# Designing a nanobody against a Streptomyces ACT domain-containing protein

The target was an ACT domain-containing protein from an unclassified *Streptomyces*.

Target sequence: MTLTRSDALPEVVTACHTLTVTVQDGGHALTRISATLNNLSVRALSYRASDGGGLAVCEIVVPVADSPRAQAKLLRCVDIVGLTARPARGLPVEPS

Starting nanobody, numbered sequentially along the chain: EVQLVESGGGLVQAGGSLRLSCVASGIIIELEKMAWYRQPPGNERDWVATIFGGRTYYADSVKGRFTVSRDNAKNTLYLQMNSLEPEDTATYYCWDMRRNIWGQGTLVTVSS

In silico complex, binder last:
Amino acid sequence: MTLTRSDALPEVVTACHTLTVTVQDGGHALTRISATLNNLSVRALSYRASDGGGLAVCEIVVPVADSPRAQAKLLRCVDIVGLTARPARGLPVEPS
Amino acid sequence: EVQLVESGGGLVQAGGSLRLSCVASGIIIELEKMAWYRQPPGNERDWVATIFGGRTYYADSVKGRFTVSRDNAKNTLYLQMNSLEPEDTATYYCWDMRRNIWGQGTLVTVSS
Repeated sequence: MTLTRSDALPEVVTACHTLTVTVQDGGHALTRISATLNNLSVRALSYRASDGGGLAVCEIVVPVADSPRAQAKLLRCVDIVGLTARPARGLPVEPS
Repeated sequence: EVQLVESGGGLVQAGGSLRLSCVASGIIIELEKMAWYRQPPGNERDWVATIFGGRTYYADSVKGRFTVSRDNAKNTLYLQMNSLEPEDTATYYCWDMRRNIWGQGTLVTVSS
């Protein structure tokens, strides 16, 4: 947490991609995805299973600089059956 | 060299059907995780369907209407699209997921 006032211009916002991955949910997919993303700057991650035991959706936010490496690593994961990358708002560093 | 060539796109009325083809060379599609994606006008590419290891997977928006299949003898991937809606209008791409290789795309336009 910074000690400075927050009403100035915001901190430089790191541009990010949202990687939306569609996942074959076999009970261990989230663990494997988390391990795959080890050593990457993951800004946010959400995982939502669909009703009925079908496919899960995982949204992963990474800086744009990391996005190609993140995608390459995820595409090697057997659990992943779809992947889409799109621009996302960066996560600002909020003062106080 | 790996090449993927889509065909079969066109103009179709809502409620209609269309079958897309993706002919592959330089890979054996039976052994690959192959996918269909689509890019609606002015939007990003979205996942449609994947076939791998005898299993098929579908995005919720197309489940029950679209069927991915392959003909291994022709090294060709298919997407059968039924009950088409205007929201299905997009350029459709086939994708070799492991190799990160895309085809050129084929345009599907669904009119109301």

All structures and outcomes described here were computed predictions, not experimental measurements.

## Trial 1: Tyr57→Thr

The starting design served as the reference. Its Tyr57, in CDR2, packed against the target's Gln24, Leu55 and Val81. When Tyr57→Thr was introduced, predicted binding weakened. No reliable binding pose emerged, perhaps because the short, partly polar threonine replaced too little of the ring's nonpolar contact.

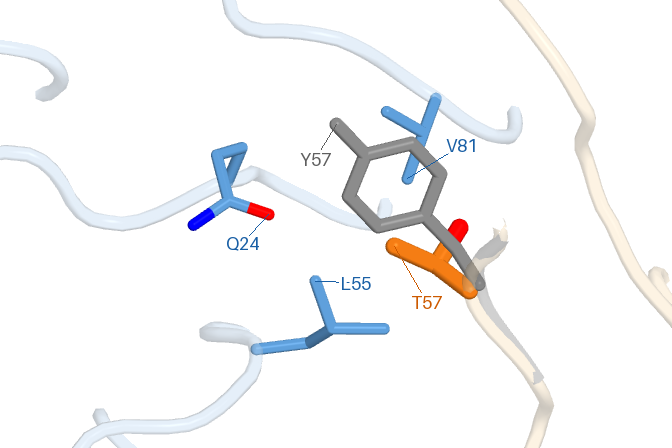
Tyr57→Thr overlaid on the earlier pose, with the old side chain gray, the new one orange and target Gln24, Leu55 and Val81 blue. The close-ups each come from a single predicted structure, whose polar contacts are dashed; the text follows the consensus of the predictions, so the two can differ.

## Trial 2: Thr50→Lys

Thr50, also in CDR2, packed against the target's Val81 and hydrogen-bonded to its backbone. Carrying Thr50→Lys, the binder was predicted to bind far less readily. Its placement became uncertain. A long, charged side chain probably could not reproduce threonine's close-range bond and packing.

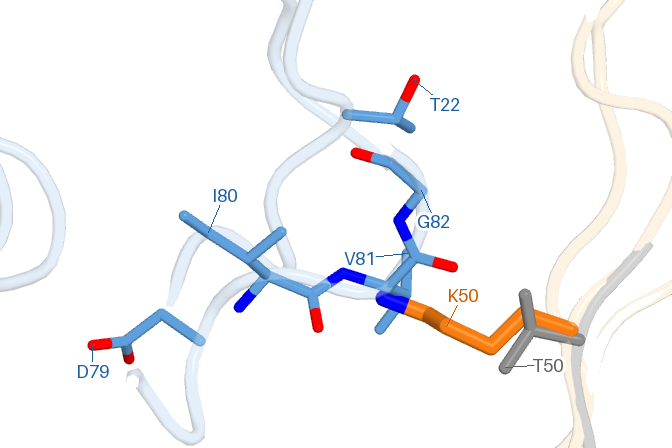
Thr50→Lys overlaid on the earlier pose, near target Asp79, Ile80, Val81 and Gly82.

## Trial 3: Lys33→Asp

Lys33, in CDR1, hydrogen-bonded to the backbone of Cys77 and Ile80 in a target loop. With Lys33→Asp installed, the binder proved far inferior in the prediction. No dependable pose was found. Lysine can donate hydrogen bonds to backbone carbonyls, whereas the shorter, negative aspartate would be expected to repel them.

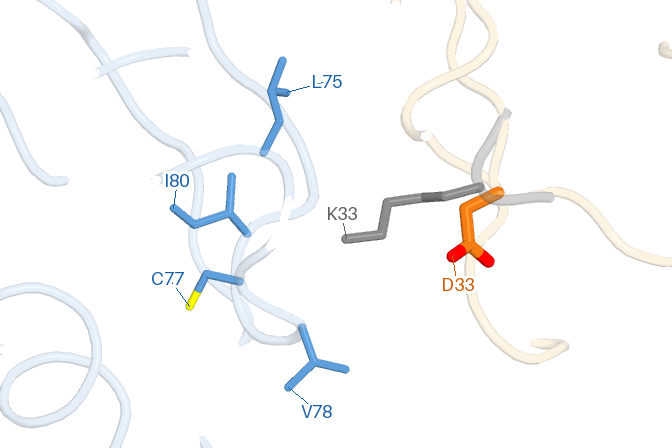
Lys33→Asp overlaid on the earlier pose, near target Cys77, Val78 and Ile80.

## Trial 4: Tyr57→Asn

This mutation put a small amide in place of the ring lying against the target's Gln24, Leu55 and Val81. Following Tyr57→Asn, predicted affinity fell far below that of the reference. The complex could not be modelled with confidence, plausibly because asparagine was a poor partner for leucine and valine.

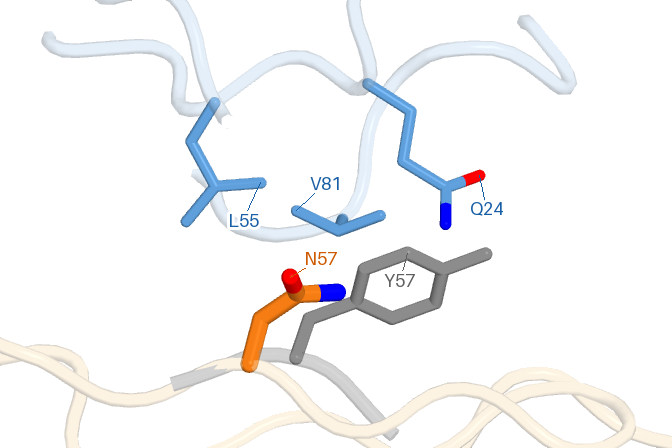
Tyr57→Asn, with target Gln24, Leu55 and Val81.

## Trial 5: Met97→Glu

Met97, in CDR3, packed against the target's Val81. The Met97→Glu variant showed stronger predicted binding than the reference and replaced it.

Glu97 only grazed the target's Leu75 and Arg76, but new packing appeared in the framework: binder Glu44, Asp46 and Trp47 met target Ala85, Thr84 and Leu83, respectively. The gain may have come from this broader fit, with some help from placing a negative charge near an arginine.

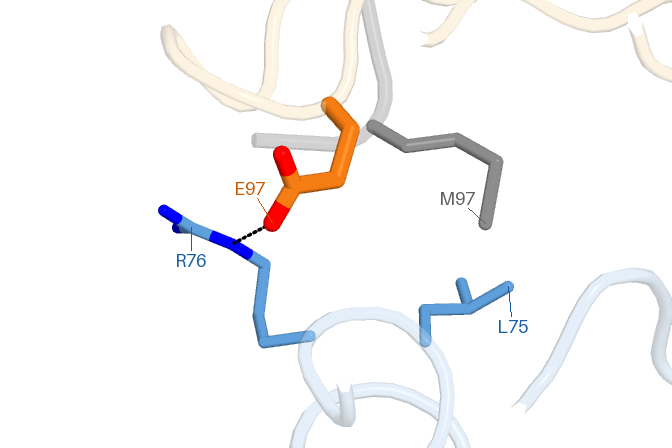
Met97→Glu, with the old binder overlaid on the new pose, near target Leu75 and Arg76.

## Trial 6: Thr50→Ala

Alanine removed the hydroxyl and methyl groups of Thr50, which had bonded to and packed against the target's Val81. When Thr50→Ala was introduced, predicted binding weakened greatly. No reliable pose remained. Since alanine was unlikely to cause crowding, threonine's own contacts appeared to matter.

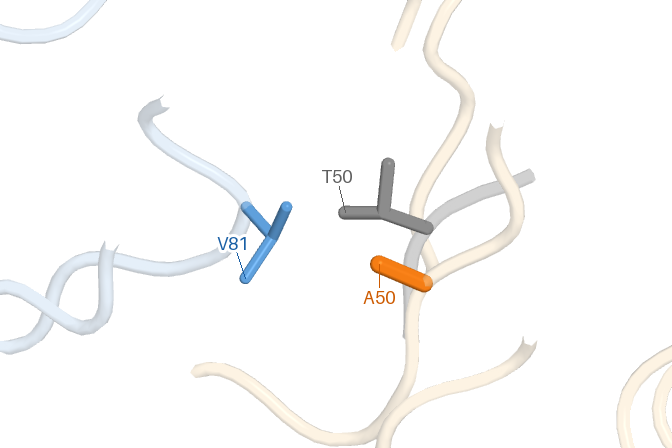
Thr50→Ala, with target Val81.

## Trial 7: Ile29→Leu

Ile29, in CDR1, had no persistent contact with the target. Carrying Ile29→Leu, the binder was predicted to bind more readily, and it became the reference.

Leu29 made no lasting contact either, and the binder's Tyr57 stopped packing against the target's Gln24, although a hydrogen bond linked them. The contacts did not explain the gain; an indirect effect on CDR1 shape was possible.

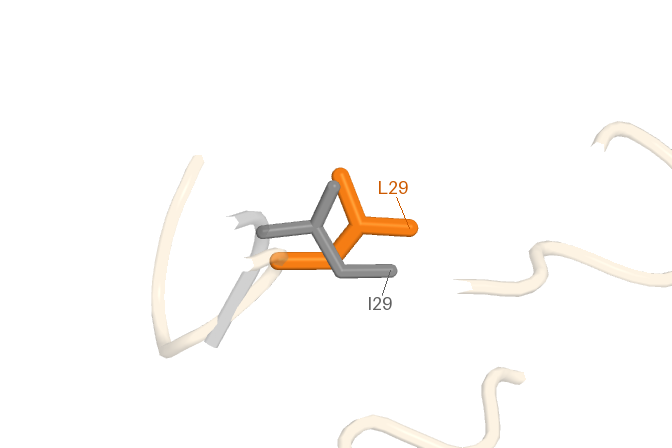
Ile29→Leu, with no target residue close enough to be drawn.

## Trial 8: Glu97→Thr/Arg99→Ser

In the reference, CDR3's Glu97 now formed a salt bridge with the target's Arg76 and bonded to it through its own backbone, while Arg99 only brushed that residue. With Glu97→Thr/Arg99→Ser installed, the binder was predicted to be inferior.

Thr97 merely grazed the target's Leu75, Ser99 made no persistent contact, and the binder's Asn100 lost its packing on Arg76. A looser hold on this helical arginine was the likely cause, but the two mutations could not be judged separately.

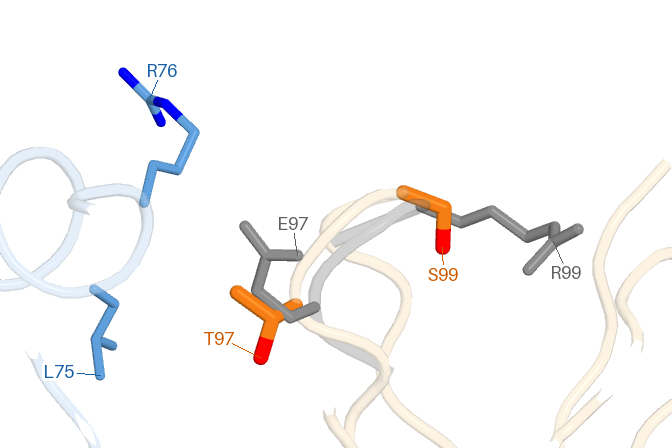
Glu97→Thr/Arg99→Ser, with target Leu75 and Arg76.

## Trial 9: Tyr57→Thr

This mutation was repeated in the reference carrying Leu29 and Glu97, where Tyr57 hydrogen-bonded to the target's Gln24 and packed on Leu55 and Val81. Following Tyr57→Thr, predicted affinity decreased sharply. The pose was again uncertain, suggesting that gains elsewhere could not offset the lost packing.

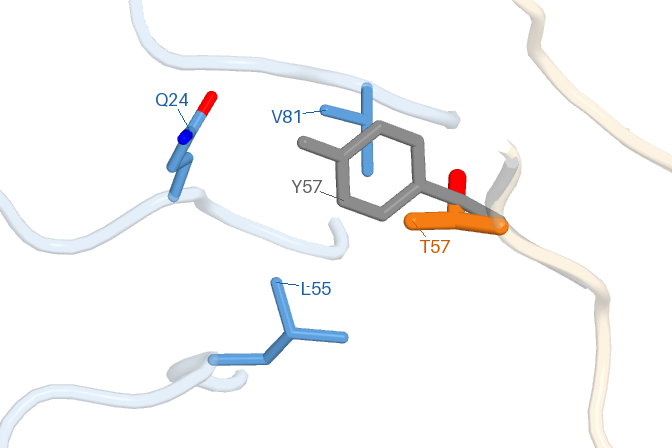
Tyr57→Thr overlaid on the earlier pose, near target Gln24, Leu55 and Val81.

## Trial 10: Thr50→Tyr

Here a larger hydroxyl-bearing residue replaced Thr50, with its hydrogen bond and packing at the target's Val81. Predicted binding of the Thr50→Tyr variant was far weaker than that of the reference. No convincing pose was obtained. Tyrosine's hydroxyl, at the end of a bulky ring, probably could not take the place of threonine's.

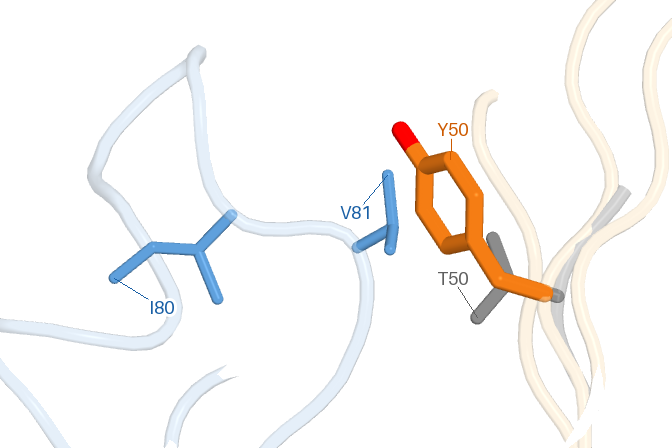
Thr50→Tyr overlaid on the earlier pose, near target Ile80 and Val81.

## Trial 11: Tyr57→Asn

Asparagine was also retested in place of Tyr57, which bonded to the target's Gln24 and covered Leu55 and Val81. When Tyr57→Asn was introduced, predicted binding weakened greatly. The binder had no well-defined placement. The ability to form hydrogen bonds was apparently no substitute for nonpolar contact.

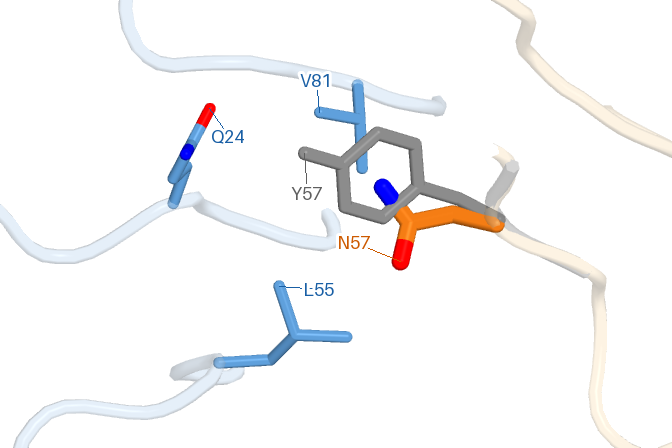
Tyr57→Asn overlaid on the earlier pose, near target Gln24, Leu55 and Val81.

## Trial 12: Tyr57→Ala

Alanine left only a methyl group where Tyr57 had met the target's Gln24, Leu55 and Val81. Carrying Tyr57→Ala, the binder was predicted to bind less readily.

Ala57 scarcely reached Leu55 and Val81. The binder also lost hydrogen bonds from Lys33 to target Val78 and from Trp47 to target Thr84, along with Glu97's salt bridge to target Arg76. Packing at position 57 therefore seemed to steady the wider interface.

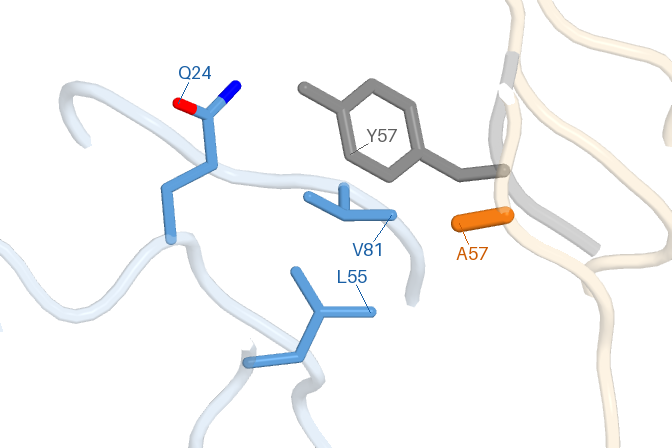
Tyr57→Ala, with target Gln24, Leu55 and Val81.

## Trial 13: Lys33→Arg/Tyr57→Phe

Lys33 bonded to the backbone of the target's Val78 and Ile80, while Tyr57 bonded to Gln24 and packed on Leu55 and Val81. With Lys33→Arg/Tyr57→Phe installed, the binder proved inferior in the prediction.

Phe57 kept the packing but lacked the hydrogen bond. Arg33 bonded to the target's Gln24 instead of the loop backbone, and the binder's Glu97 lost its salt bridge. Release of the loop was a plausible cause, although neither mutation was tested alone.

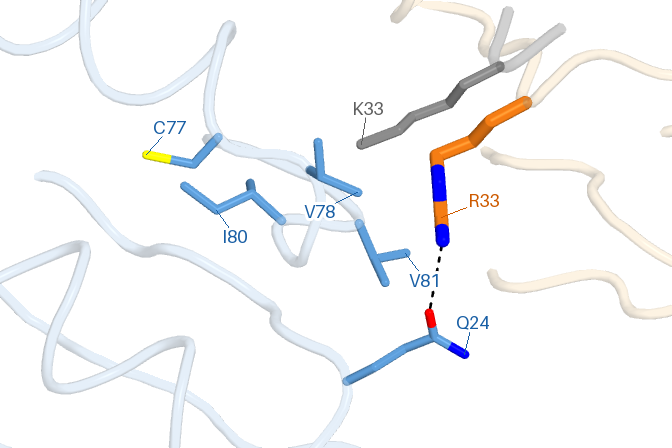
Lys33→Arg from the double mutant, with target Gln24, Val78 and Ile80.

## Trial 14: Arg55→Lys/Glu97→His

The binder's Arg55, in CDR2, had no persistent target contact, whereas Glu97 held the target's Arg76 by a salt bridge and a backbone hydrogen bond. Following Arg55→Lys/Glu97→His, predicted affinity increased, and this variant became the reference.

Lys55 likewise made no lasting contact. His97 kept the backbone bond to the target's Arg76, hydrogen-bonded to the backbone of Leu75 and Cys77, and packed on Ile80. The binder's Tyr37 also gained packing on target Leu83. A ring able both to bond and to pack may have suited this helix-to-loop junction better than a salt bridge, but the paired mutations left the credit unresolved.

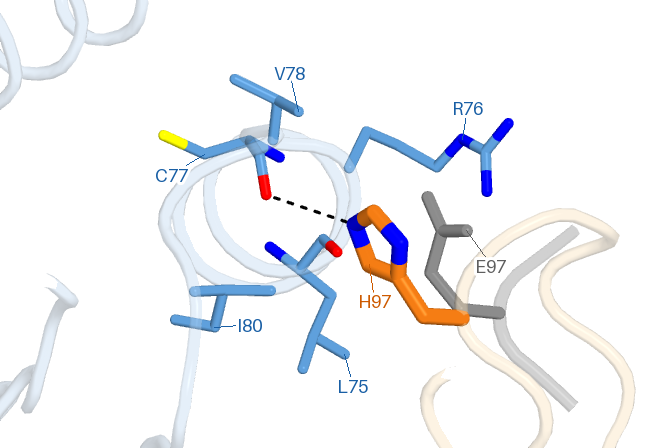
Glu97→His from the double mutant, with target Leu75, Arg76, Cys77 and Ile80.

## Trial 15: Thr50→Ile/Arg99→Glu

Thr50 still bonded to and packed on the target's Val81, and Arg99 lightly touched the target's Arg76. The Thr50→Ile/Arg99→Glu variant had far weaker predicted binding than the reference. No reliable pose emerged. Isoleucine retained threonine's branching but not its hydroxyl, a likely liability, although Glu99 may also have contributed.

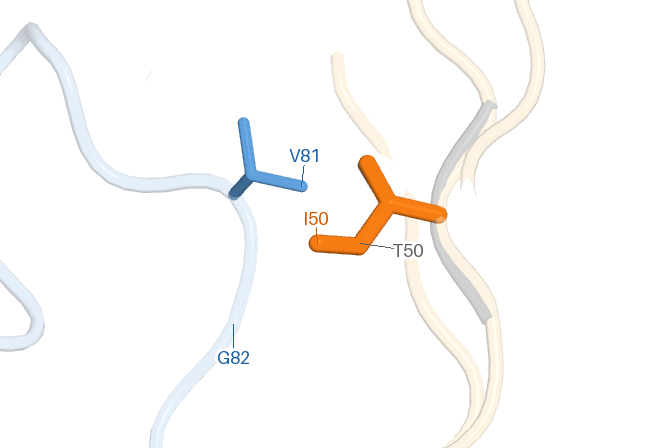
Thr50→Ile from the double mutant, overlaid on the earlier pose near target Val81 and Gly82.

## Trial 16: Phe52→Trp

Phe52, in CDR2, made only glancing contact with the target's Gln24. When Phe52→Trp was introduced, predicted binding stayed about the same, and the reference was retained.

Trp52 packed on the target's Gln24, Asp79 and Val81, but the binder's His97 lost its packing on Ile80. The larger ring may simply have traded contact in one place for contact in another.

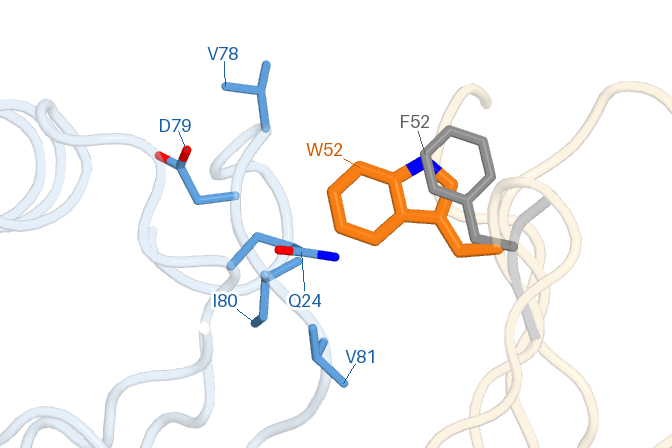
Phe52→Trp, with target Gln24, Asp79, Ile80 and Val81.

## Trial 17: Tyr57→Ser/Asn100→Trp

Tyr57 packed on the target's Leu55 and Val81, and Asn100, in CDR3, on the target's Arg76. Carrying Tyr57→Ser/Asn100→Trp, the binder was predicted to bind far less readily.

Ser57 hardly reached its nonpolar neighbours, while Trp100 packed on the target's Ala72 and Arg76. Earlier small polar replacements pointed to serine as the likelier cause, but the effect of Trp100 alone remained unknown.

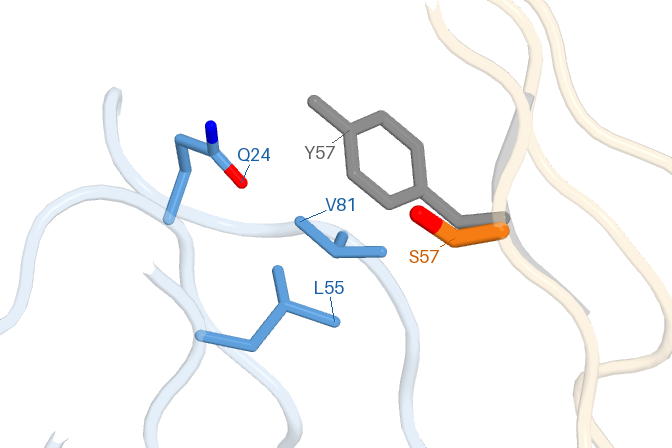
Tyr57→Ser from the double mutant, with target Gln24, Leu55 and Val81.

## Trial 18: Thr50→Trp

Tryptophan placed a large indole where Thr50 had bonded to and packed on the target's Val81. With Thr50→Trp installed, the binder was predicted to be far inferior. Its pose could not be established. The ring probably crowded the target strand while forfeiting the hydroxyl's bond.

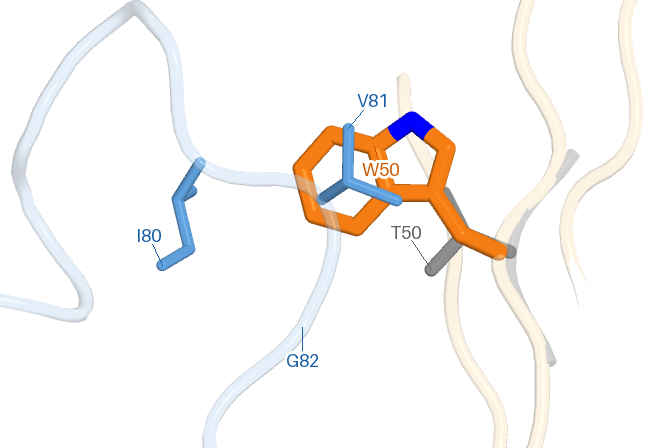
Thr50→Trp overlaid on the earlier pose, near target Ile80, Val81 and Gly82.

## Trial 19: Tyr57→Pro

Proline put a compact, rigid ring in place of Tyr57, which packed on the target's Leu55 and Val81. Following Tyr57→Pro, predicted affinity was roughly maintained, and the reference was kept.

Pro57 packed on Val81 alone, and the binder's Tyr37 lost its packing on target Leu83. An aromatic residue was thus not essential. Nonpolar contact with Val81, perhaps aided by a stiffer backbone, seemed sufficient.

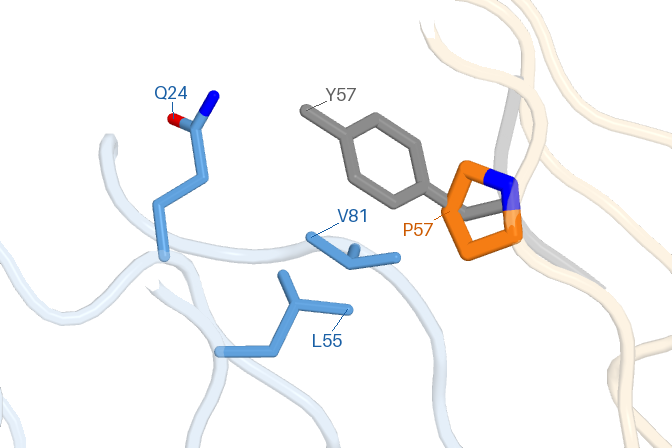
Tyr57→Pro, with target Gln24, Leu55 and Val81.

## What the target favored

The best design came from trial 14 and differed from the start by Ile29→Leu/Arg55→Lys/Met97→His. Its predicted binding was far better than the starting design's, and its interface was modelled with confidence.

Final sequence: EVQLVESGGGLVQAGGSLRLSCVASGIILELEKMAWYRQPPGNERDWVATIFGGKTYYADSVKGRFTVSRDNAKNTLYLQMNSLEPEDTATYYCWDHRRNIWGQGTLVTVSS

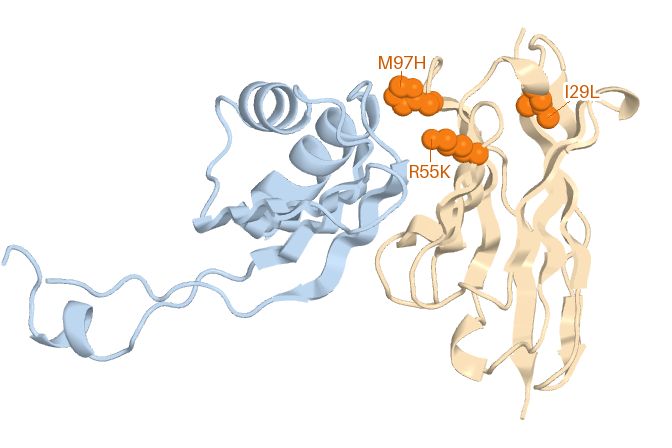
The final complex, with the target pale blue, the binder pale orange and the side chains that differ from the start as orange spheres.

The predictions favored a binder that engaged the target's exposed backbone from Leu75 to Thr84. Along the strand, framework Tyr37 and Trp47 combined hydrogen bonds with aromatic packing, Tyr37 at target Leu83 and Trp47 across target Val81 to Leu83. The binder's Glu44 packed on target His17 and Ala85, and its Asp46 formed a salt bridge with target Arg86. These framework residues were never varied.

In the CDRs, the predictions favored threonine at position 50, a small hydroxyl-bearing residue against the target's Val81, and lysine at 33, a donor to the backbone of target Val78 and Ile80. Position 57 called for nonpolar packing on Val81, supplied by tyrosine or proline. At 97, the best design used histidine to bond to the end of the target helix and pack on Ile80, flanked by binder Trp95 on target Leu75 and by binder Arg98 and Asn100 on target Arg76. Leucine at 29 was favored without direct contact.

The predictions argued against every tested replacement of Thr50, against aspartate at 33, and against alanine or small polar residues at 57. Extra bulk at 52 brought no net gain, so added contact was no guarantee of better predicted binding.